The target was the nitrogen fixation protein NifZ from Alteromonas, possibly represented by a single domain. The site addressed by the antibody Fv combined strands and loops, with acidic and basic side chains interspersed among hydrophobic ones.

Target sequence: MSKQGRMMKYMGLPSSRKKVFKVGDAVRPIPGARTLTEPTILDGKSYGKVAIVFERIIHVDDDLNGRIHLAPEDLILITAAEDQ

Starting Fv: VH: EVQLLESGGGLVQPGGSLRLSCAASGFTYISYYQSWVRQAPGKGLEWVSSIRTIIDQTYYADSVKGRFTISRDNSKNTLYLQMNSLRAEDTAVYYCARLVYDPDQPNEFEAVWGQGTTVTVSS VL: QAVLTQPASLSASPGASASLTCTLRSGISVGDQKIYWYQQKPGSPPQYLLVYLSDSYKQQGSGVPSRFSGSKDASANAGILLISGLQSEDEADYYCMIWDDYRYVFGGGTKLTVL

This is the structural model for those sequences.
């Protein structure tokens, strides 16, 4: 176990609260979310579809803001995509 | 480039019905928000109705609620406006407008408008 | 109170600048709003000019000359369309628009006369 992993364990950081998204999920950014590139503050009134999933960055095709990049914790799942 | 073309306008008596269509061509962009906007002769632009296709939610101006229905056909990439119980005040040029963006140029998007179709409601 | 207020008309000379205002009603801060601008010439549909939120978040419409620019006047709670080096072809109606959470909201439009 790495030194960083032991420290997170002792500090009680919740790793089980990571949100998991997949391509095609319908999502909504939370109010006050900041985009990760060209930052803007979102009002929580838009909806999007997950386009690309990286570990710490979700690319979302948003109906009001175009392609935006958000942390997973700034997204609410509305409808899960069908598995194919 | 995205091009939008409205059709279905015409002359109709008060109380009549029309169905407007808006077809998209050259479509390499994504659009999840689509709208109808109208302009009465000599007047400004007035939002009429919108659809948010991700959540299948529709919205209407108070002046048209209960009389107009917005819908789309995903297989034909076509937006519709069913207009019932038409009134003289509905006389206008009707434009469709869509928020579009190019996935190859993220964070760049625009509202694209069609050429308009004329609705005249007159006895 | 209208959500967006624009003066009905504005006149300016060729080669001068015109500053078109779009004032938001009380309760809506201009600092929070992307302000969209459209030009409409007689007999034609509206044409997208630009959007302005901030100097770091703005976009010029395709083919729109650089003499068109957006800004804001926070003390007046207003979006601004600046047209510099006015030409006769700039004579048109100009609309501002904001996105409300489910709809477009338009100003009443300003007729710009170049004389």
């Amino acid at each position: 176990m790495s030194k960083q992993g032991r420290m997170m364990k002792y500090m009680g950081l919740p790793s089980s609260r990571k949100k998991v998204f997949k391509v095609g999920d319908a999502v909504r950014p939370i109010p006050g979310a900041r985009t990760l590139t060209e930052p803007t503050i979102l009002d929580g009134k838009s909806y999007g579809k997950v386009a690309i999933v990286f570990e710490r960055i979700i690319h979302v095709d948003d109906d009001l803001n175009g392609r935006i990049h958000l942390a997973p914790e700034d997204l609410i799942l509305i409808t899960a995509a069908e598995d194919q | 480039e995205v091009q939008l073309l409205e059709s279905g306008g015409g002359l109709v008596q008060p109380g009549g019905s029309l169905r407007l269509s808006c077809a998209a061509s050259g479509f390499t962009y994504i659009s999840y928000y689509q709208s109808w906007v109208r302009q009465a002769p000599g007047k400004g632009l007035e939002w009429v109705s919108s659809i948010r296709t991700i959540i299948d939610q529709t919205y209407y101006a108070d002046s048209v609620k209960g009389r107009f229905t917005i819908s789309r056909d995903n297989s034909k990439n076509t937006l519709y406006l069913q207009m019932n119980s038409l009134r003289a005040e509905d006389t206008a040029v009707y434009y469709c407008a869509r928020l579009v963006y190019d996935p190859d140029q993220p964070n760049e998007f625009e509202a694209v408008w069609g050429q308009g179709t004329t609705v005249t409601v007159s006895s | 109170q209208a959500v967006l207020t624009q003066p009905a008309s504005l006149s300016a000379s060729p080669g001068a600048s015109a500053s078109l205002t779009c004032t938001l009603r009380s309760g809506i801060s201009v600092g929070d709003q992307k302000i969209y601008w459209y030009q409409q010439k007689p007999g034609s549909p509206p044409q997208y000019l630009l959007v302005y939120l901030s100097d770091s978040y703005k976009q010029q419409g395709s083919g729109v000359p650089s003499r068109f620019s957006g800004s804001k006047d926070a003390s007046a709670n207003a979006g601004i369309l600046l047209i510099s080096g006015l030409q006769s072809e700039d004579e048109a109606d100009y609309y501002c628009m904001i996105w409300d959470d489910y709809r477009y909201v338009f100003g009443g439009g300003t007729k710009l006369t170049v004389l």

Every structure and binding outcome described here was computed, and none was measured. Residues are numbered sequentially along each chain.

## Trial 1: heavy-chain 101 and light-chain 53

Phenylalanine in place of heavy-chain Tyr101, with tyrosine in place of light-chain Leu53, was predicted to boost binding over the starting design. The CDR-H3 ring, now without its hydroxyl, stayed against target Asp61 and Gly66 but lost contact with Arg67. In CDR-L2, the new tyrosine grazed target Ile41, whereas leucine had made no consistent contact. Neither mutation could be credited separately, and both entered the working design, the best variant so far.

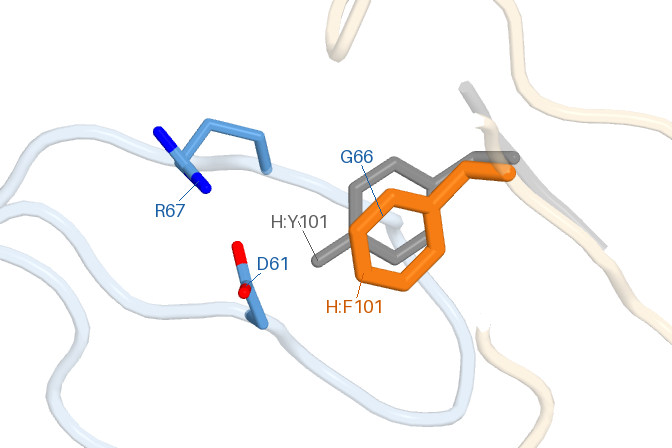
Phenylalanine in place of heavy-chain Tyr101 near target Asp61, Gly66 and Arg67, with the old side chain gray, the new one orange and target residues blue. In every panel, a dashed line is a polar contact in that particular model; the text follows the consensus of the predictions, so the two can differ.

## Trial 2: heavy-chain 54 and light-chain 34

With tryptophan in place of heavy-chain Ile54 and leucine in place of light-chain Lys34, the Fv was expected to be a far weaker binder than the working design. The isoleucine had rested against target Tyr47, Gly48 and Lys49, and the lysine had hydrogen-bonded to target Asn65. The variant could not be placed reliably, so crowding by tryptophan and loss of the polar contact remained only possible causes. Both mutations were dropped.

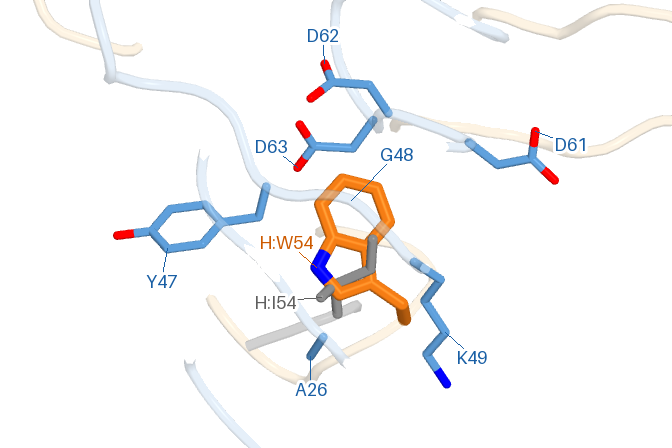
Tryptophan in place of heavy-chain Ile54, overlaid on the earlier pose near target Tyr47, Gly48 and Lys49.

## Trial 3: heavy-chain 99

Valine in place of heavy-chain Leu99 was predicted to diminish binding and was not kept. The CDR-H3 leucine had packed against target Leu64, while valine only brushed target Asp63, suggesting that it was too short to reach the hydrophobic partner. Heavy-chain Phe101 also lost contact with target Gly66.

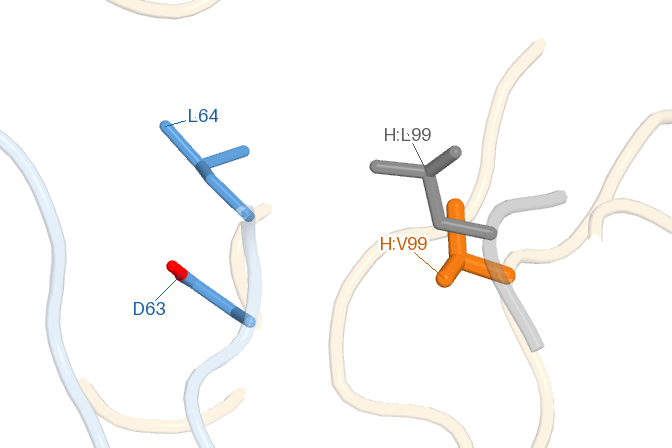
Valine in place of heavy-chain Leu99, with target Asp63 and Leu64.

## Trial 4: light-chain 99

Isoleucine in place of light-chain Trp99 was predicted to boost binding and joined the working design. Both side chains met target Leu64 from CDR-L3. Elsewhere, heavy-chain Tyr32 gained contact with target Lys49, and light-chain Tyr57 gained a hydrogen bond to the backbone of target Asn65. The smaller hydrophobic residue may have let neighboring loops settle closer.

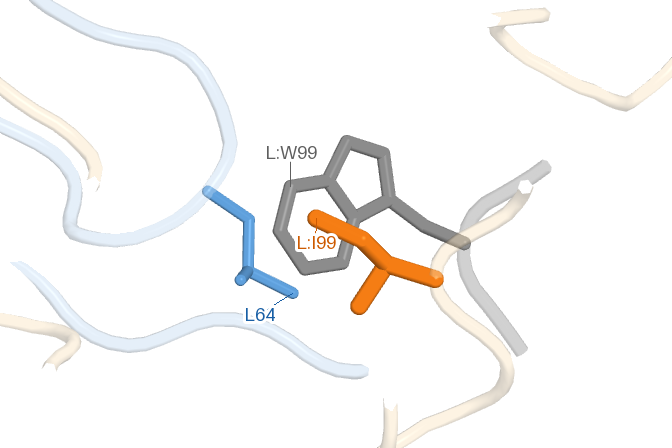
Isoleucine in place of light-chain Trp99, beside target Leu64.

## Trial 5: heavy-chain 32

A variant with proline in place of heavy-chain Tyr32 was expected to be a much weaker binder and was discarded. The CDR-H1 tyrosine had spanned target Lys49, Asp61 and Asp63, of which proline reached only Asp63. The Fv shifted and made some new contacts, but heavy-chain Tyr33 and Leu99 both left target Leu64. Loss of the broad ring, proline's backbone constraint, or both could have been responsible.

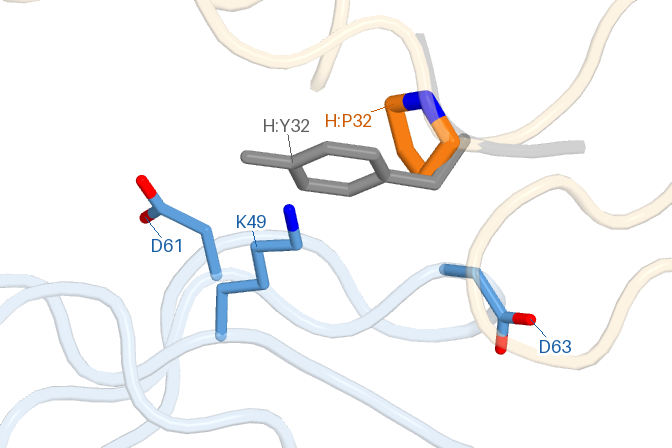
Proline in place of heavy-chain Tyr32, with target Lys49, Asp61 and Asp63.

## Trial 6: light-chain 56

Threonine in place of light-chain Ser56 left predicted binding about the same. The CDR-L2 serine had skimmed target Glu38, and threonine skimmed target Pro39, so the added methyl group apparently found little to pack against. Serine stayed.

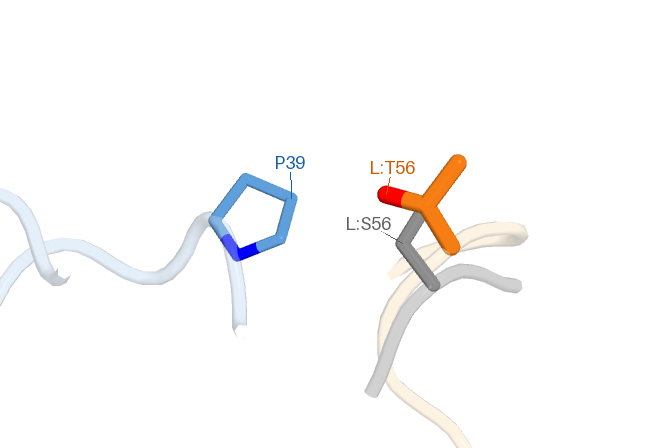
Threonine in place of light-chain Ser56, near target Pro39.

## Trial 7: light-chain 56

Lysine in place of light-chain Ser56 was predicted to make little difference to binding. Despite its positive charge, it only grazed target Glu38 and formed no salt bridge. The position appeared tolerant, and serine was again retained.

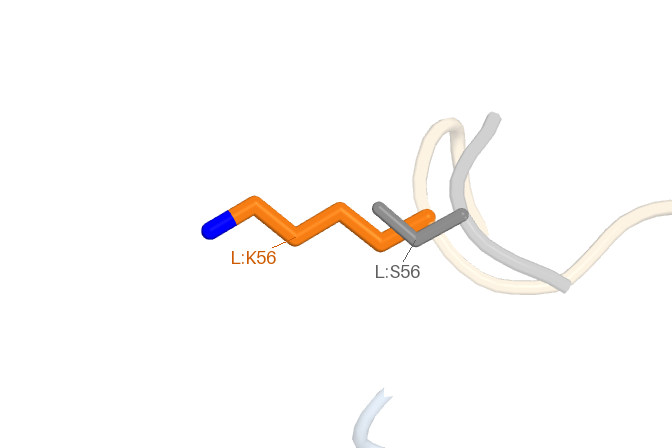
Lysine in place of light-chain Ser56, with no target residue close enough to draw.

## Trial 8: heavy-chain 109

Isoleucine in place of heavy-chain Phe109 was predicted to diminish binding sharply and was rejected. The CDR-H3 ring had covered target Leu64, Asn65 and Gly66, whereas isoleucine made no lasting contact. Heavy-chain Tyr32 and light-chain Tyr53 and Tyr57 lost interactions too. Hydrophobicity alone seemed insufficient here without the ring's reach and flat shape.

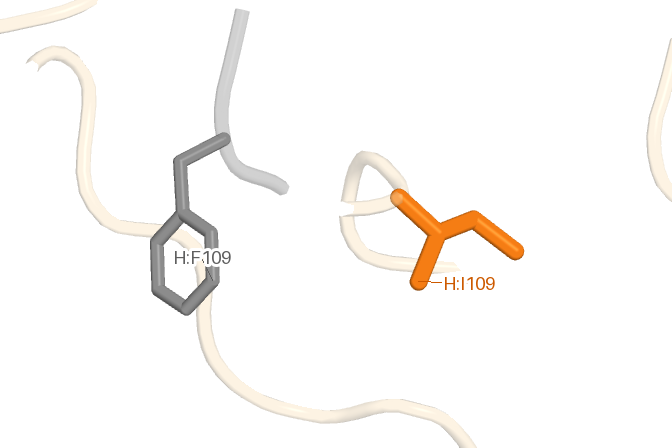
Isoleucine in place of heavy-chain Phe109, with the old binder overlaid on the new pose.

## Trial 9: heavy-chain 105 and light-chain 102

With lysine in place of heavy-chain Gln105 and aspartate in place of light-chain Tyr102, the Fv was expected to be a stronger binder, and both mutations were carried forward. Neither position consistently touched the target before or after. However, heavy-chain Asn107 gained hydrogen bonds to the backbones of target Glu38 and Arg67, suggesting an indirect adjustment of CDR-H3.

There were apparent costs: heavy-chain Phe109 left target Leu64 and Gly66, heavy-chain Tyr32 left target Lys49, and heavy-chain Arg52 approached the like-charged target Arg28. The share of each mutation was unresolved.

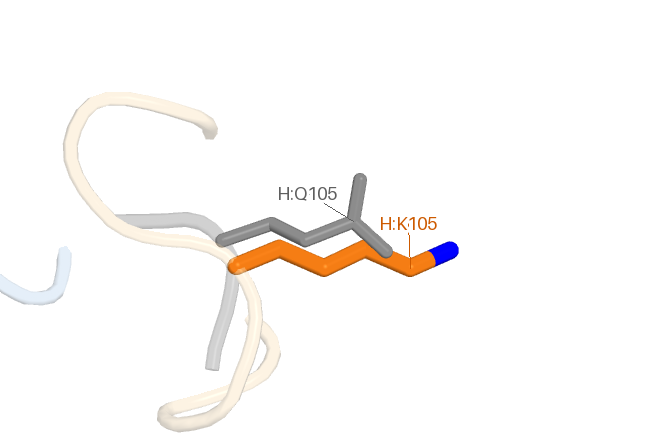
Lysine in place of heavy-chain Gln105, with the old binder overlaid on the new pose.

## Trial 10: light-chain 34

Asparagine in place of light-chain Lys34 was predicted to diminish binding greatly. In the working design, this CDR-L1 lysine now lay against target Asp43 and formed a salt bridge with it. Asparagine offered only a hydrogen bond, while light-chain Tyr53 lost target Asp43 and light-chain Asp32 lost its backbone hydrogen bond to target Lys45. Length and positive charge probably both mattered, and lysine stayed.

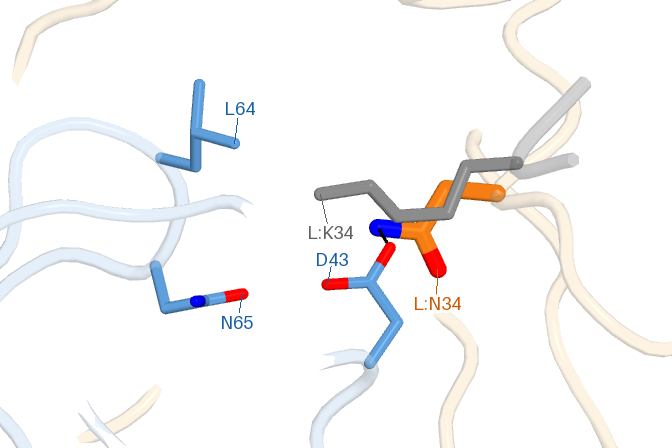
Asparagine in place of light-chain Lys34, with target Asp43, Leu64 and Asn65.

## Trial 11: light-chain 104

Glutamate in place of light-chain Tyr104 was predicted to boost binding and entered the working design. Neither residue made a persistent target contact from this CDR-L3 position. Heavy-chain Asn107 gained a hydrogen bond to target Thr35, but the contacts did not explain how the mutation acted.

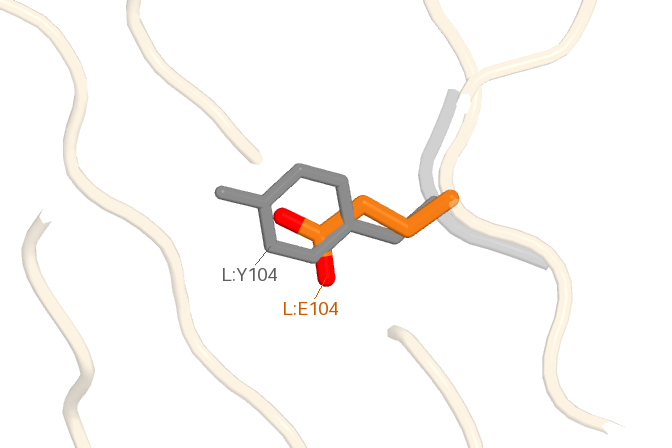
Glutamate in place of light-chain Tyr104, with no target residue close enough to draw.

## Trial 12: heavy-chain 32 and 54

Phenylalanine in place of heavy-chain Tyr32 and glycine in place of heavy-chain Ile54 gave what was expected to be a far weaker binder. The tyrosine had contacted target Asp61 and Asp63, and the isoleucine had covered target Ala26, Tyr47, Gly48 and Lys49. No dependable pose emerged. Glycine plausibly removed packing and loosened CDR-H2, although the missing tyrosine hydroxyl could also have contributed. Neither mutation was kept.

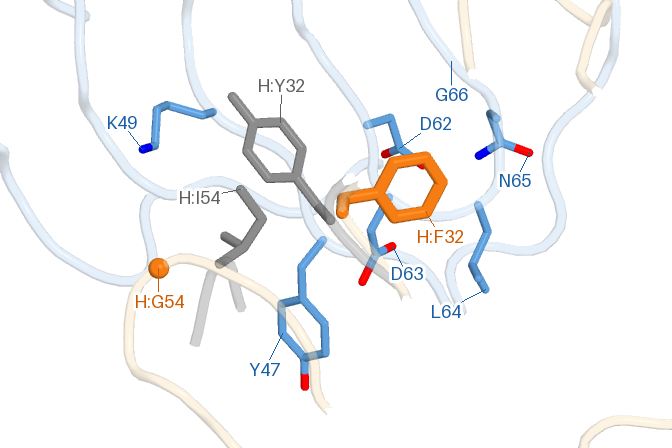
Glycine in place of heavy-chain Ile54 and phenylalanine in place of heavy-chain Tyr32, overlaid on the earlier pose near target Tyr47, Lys49 and Asp63.

## Trial 13: heavy-chain 101 and light-chain 34

Tyrosine in place of heavy-chain Phe101, with valine in place of light-chain Lys34, was predicted to diminish binding, and the pair was dropped. Both rings lay against target Asp61, Gly66 and Arg67. Tyrosine added a hydrogen bond to that aspartate, which heavy-chain Tyr32 ceased to contact. Valine scarcely reached target Asp43, and the lost salt bridge was a likely contributor, in line with trial 10.

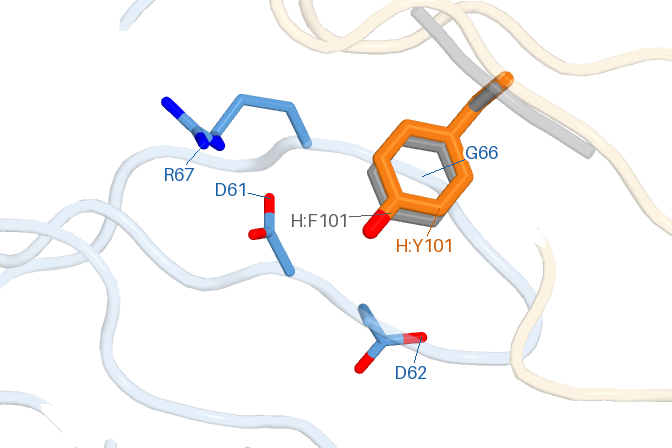
Tyrosine in place of heavy-chain Phe101, with target Asp61, Gly66 and Arg67.

## Trial 14: heavy-chain 33 and 107

With glutamate in place of heavy-chain Tyr33 and histidine in place of heavy-chain Asn107, the Fv was expected to be a much weaker binder. Glutamate kept contact with target Asp63 and Leu64 and added a backbone hydrogen bond, but set a negative charge beside the aspartate. Histidine lost the asparagine's hydrogen bonds to target Thr35, Glu38, Thr40 and Arg67. Light-chain Ser56 also separated from target Ile41. Either mutation could have driven the result, and both were discarded.

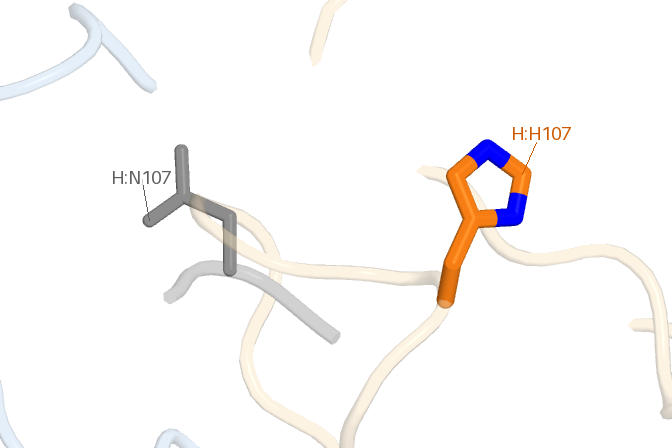
Histidine in place of heavy-chain Asn107, with the old binder overlaid on the new pose.

## Trial 15: heavy-chain 99 and 101

Tyrosine in place of both heavy-chain Leu99 and Phe101 was predicted to diminish binding, so the working design stood. Each position kept its target partners, leaving the result largely unexplained. As in trial 13, heavy-chain Tyr32 lost target Asp61, hinting that a hydroxyl at heavy-chain position 101 disturbed that contact.

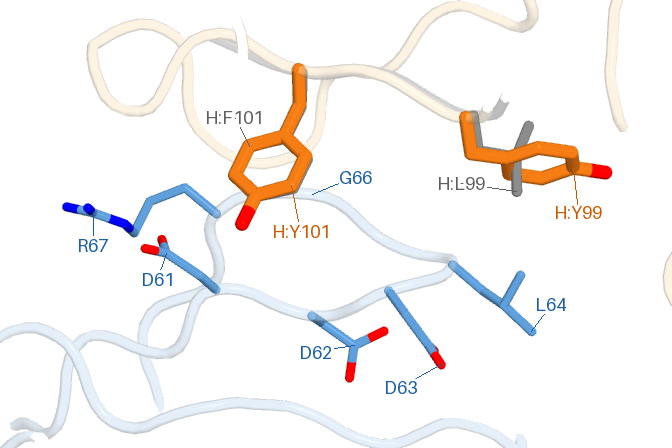
Tyrosine in place of heavy-chain Leu99 and Phe101, with target Asp61, Leu64, Gly66 and Arg67.

## Trial 16: heavy-chain 32 and light-chain 34

Proline in place of heavy-chain Tyr32 and asparagine in place of light-chain Lys34 were together predicted to diminish binding severely, as each had been alone. Proline touched target Asp63 but not Asp61, and asparagine made only glancing contact with target Asp43. A new hydrogen bond from light-chain Gln33 to target Lys45 apparently could not offset the lost ring and salt bridge. Neither mutation was retained.

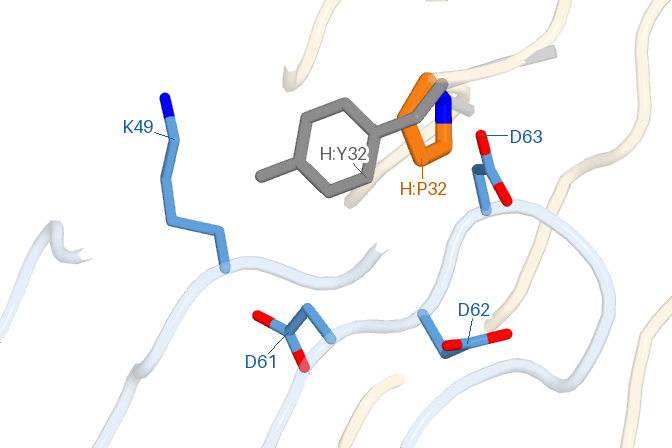
Proline in place of heavy-chain Tyr32, near target Lys49, Asp61 and Asp63.

## Trial 17: heavy-chain 108 and light-chain 57

A variant with arginine in place of heavy-chain Glu108 and tryptophan in place of light-chain Tyr57 was expected to be a weaker binder and was set aside. Arginine, like glutamate, only brushed target Asn65 and Gly66. Tryptophan preserved the packing against target Thr40, Leu42 and Asn65, and the hydrogen bond to the last. The cost may have been indirect, since heavy-chain Tyr33 lost target Asp63 and heavy-chain Asn107 lost its bond to target Thr35.

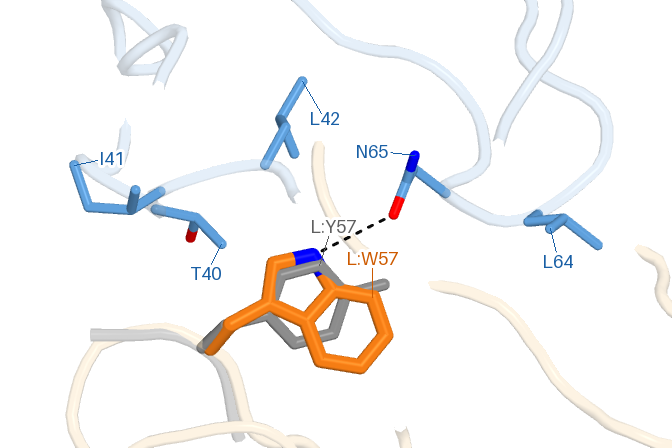
Tryptophan in place of light-chain Tyr57, with target Thr40, Leu42 and Asn65.

## Final design

The best variant was the working design from trial 11, which was expected to be a far stronger binder than the start. It differed by heavy-chain Phe101 and Lys105 and light-chain Tyr53, Ile99, Asp102 and Glu104, and its interface was predicted with confidence.

Final Fv: VH: EVQLLESGGGLVQPGGSLRLSCAASGFTYISYYQSWVRQAPGKGLEWVSSIRTIIDQTYYADSVKGRFTISRDNSKNTLYLQMNSLRAEDTAVYYCARLVFDPDKPNEFEAVWGQGTTVTVSS VL: QAVLTQPASLSASPGASASLTCTLRSGISVGDQKIYWYQQKPGSPPQYLLVYYSDSYKQQGSGVPSRFSGSKDASANAGILLISGLQSEDEADYYCMIIDDDREVFGGGTKLTVL

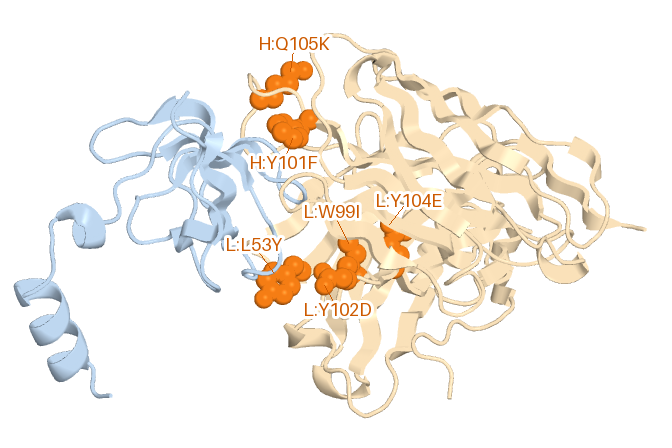
The whole final complex, with the target pale blue, the binder pale orange and side chains that differ from the start as orange spheres.

## What the predictions favored

Around target Leu64, the predictions favored medium-sized aliphatic residues: leucine over valine at heavy-chain 99, and isoleucine over tryptophan at light-chain 99. Nearby they favored aromatic rings, with heavy-chain Tyr32 on target Asp61 and Asp63, and heavy-chain Phe109 on target Asn65. Target Asp43 was best matched by the long, positive light-chain Lys34.

Support came only from paired mutations for heavy-chain Ile54 near target Tyr47, heavy-chain Phe101 near target Gly66, the hydrogen-bonding heavy-chain Asn107, and the tyrosines at heavy-chain 33 and light-chain 57. Heavy-chain Arg52 formed a salt bridge with target Asp63 but was never varied. Light-chain position 56 tolerated substitution, and glutamate was favored at light-chain 104, outside the contact surface.

The predictions argued most clearly against proline at heavy-chain 32, removing the ring at heavy-chain 109, neutralizing light-chain 34 and, less severely, shortening heavy-chain 99.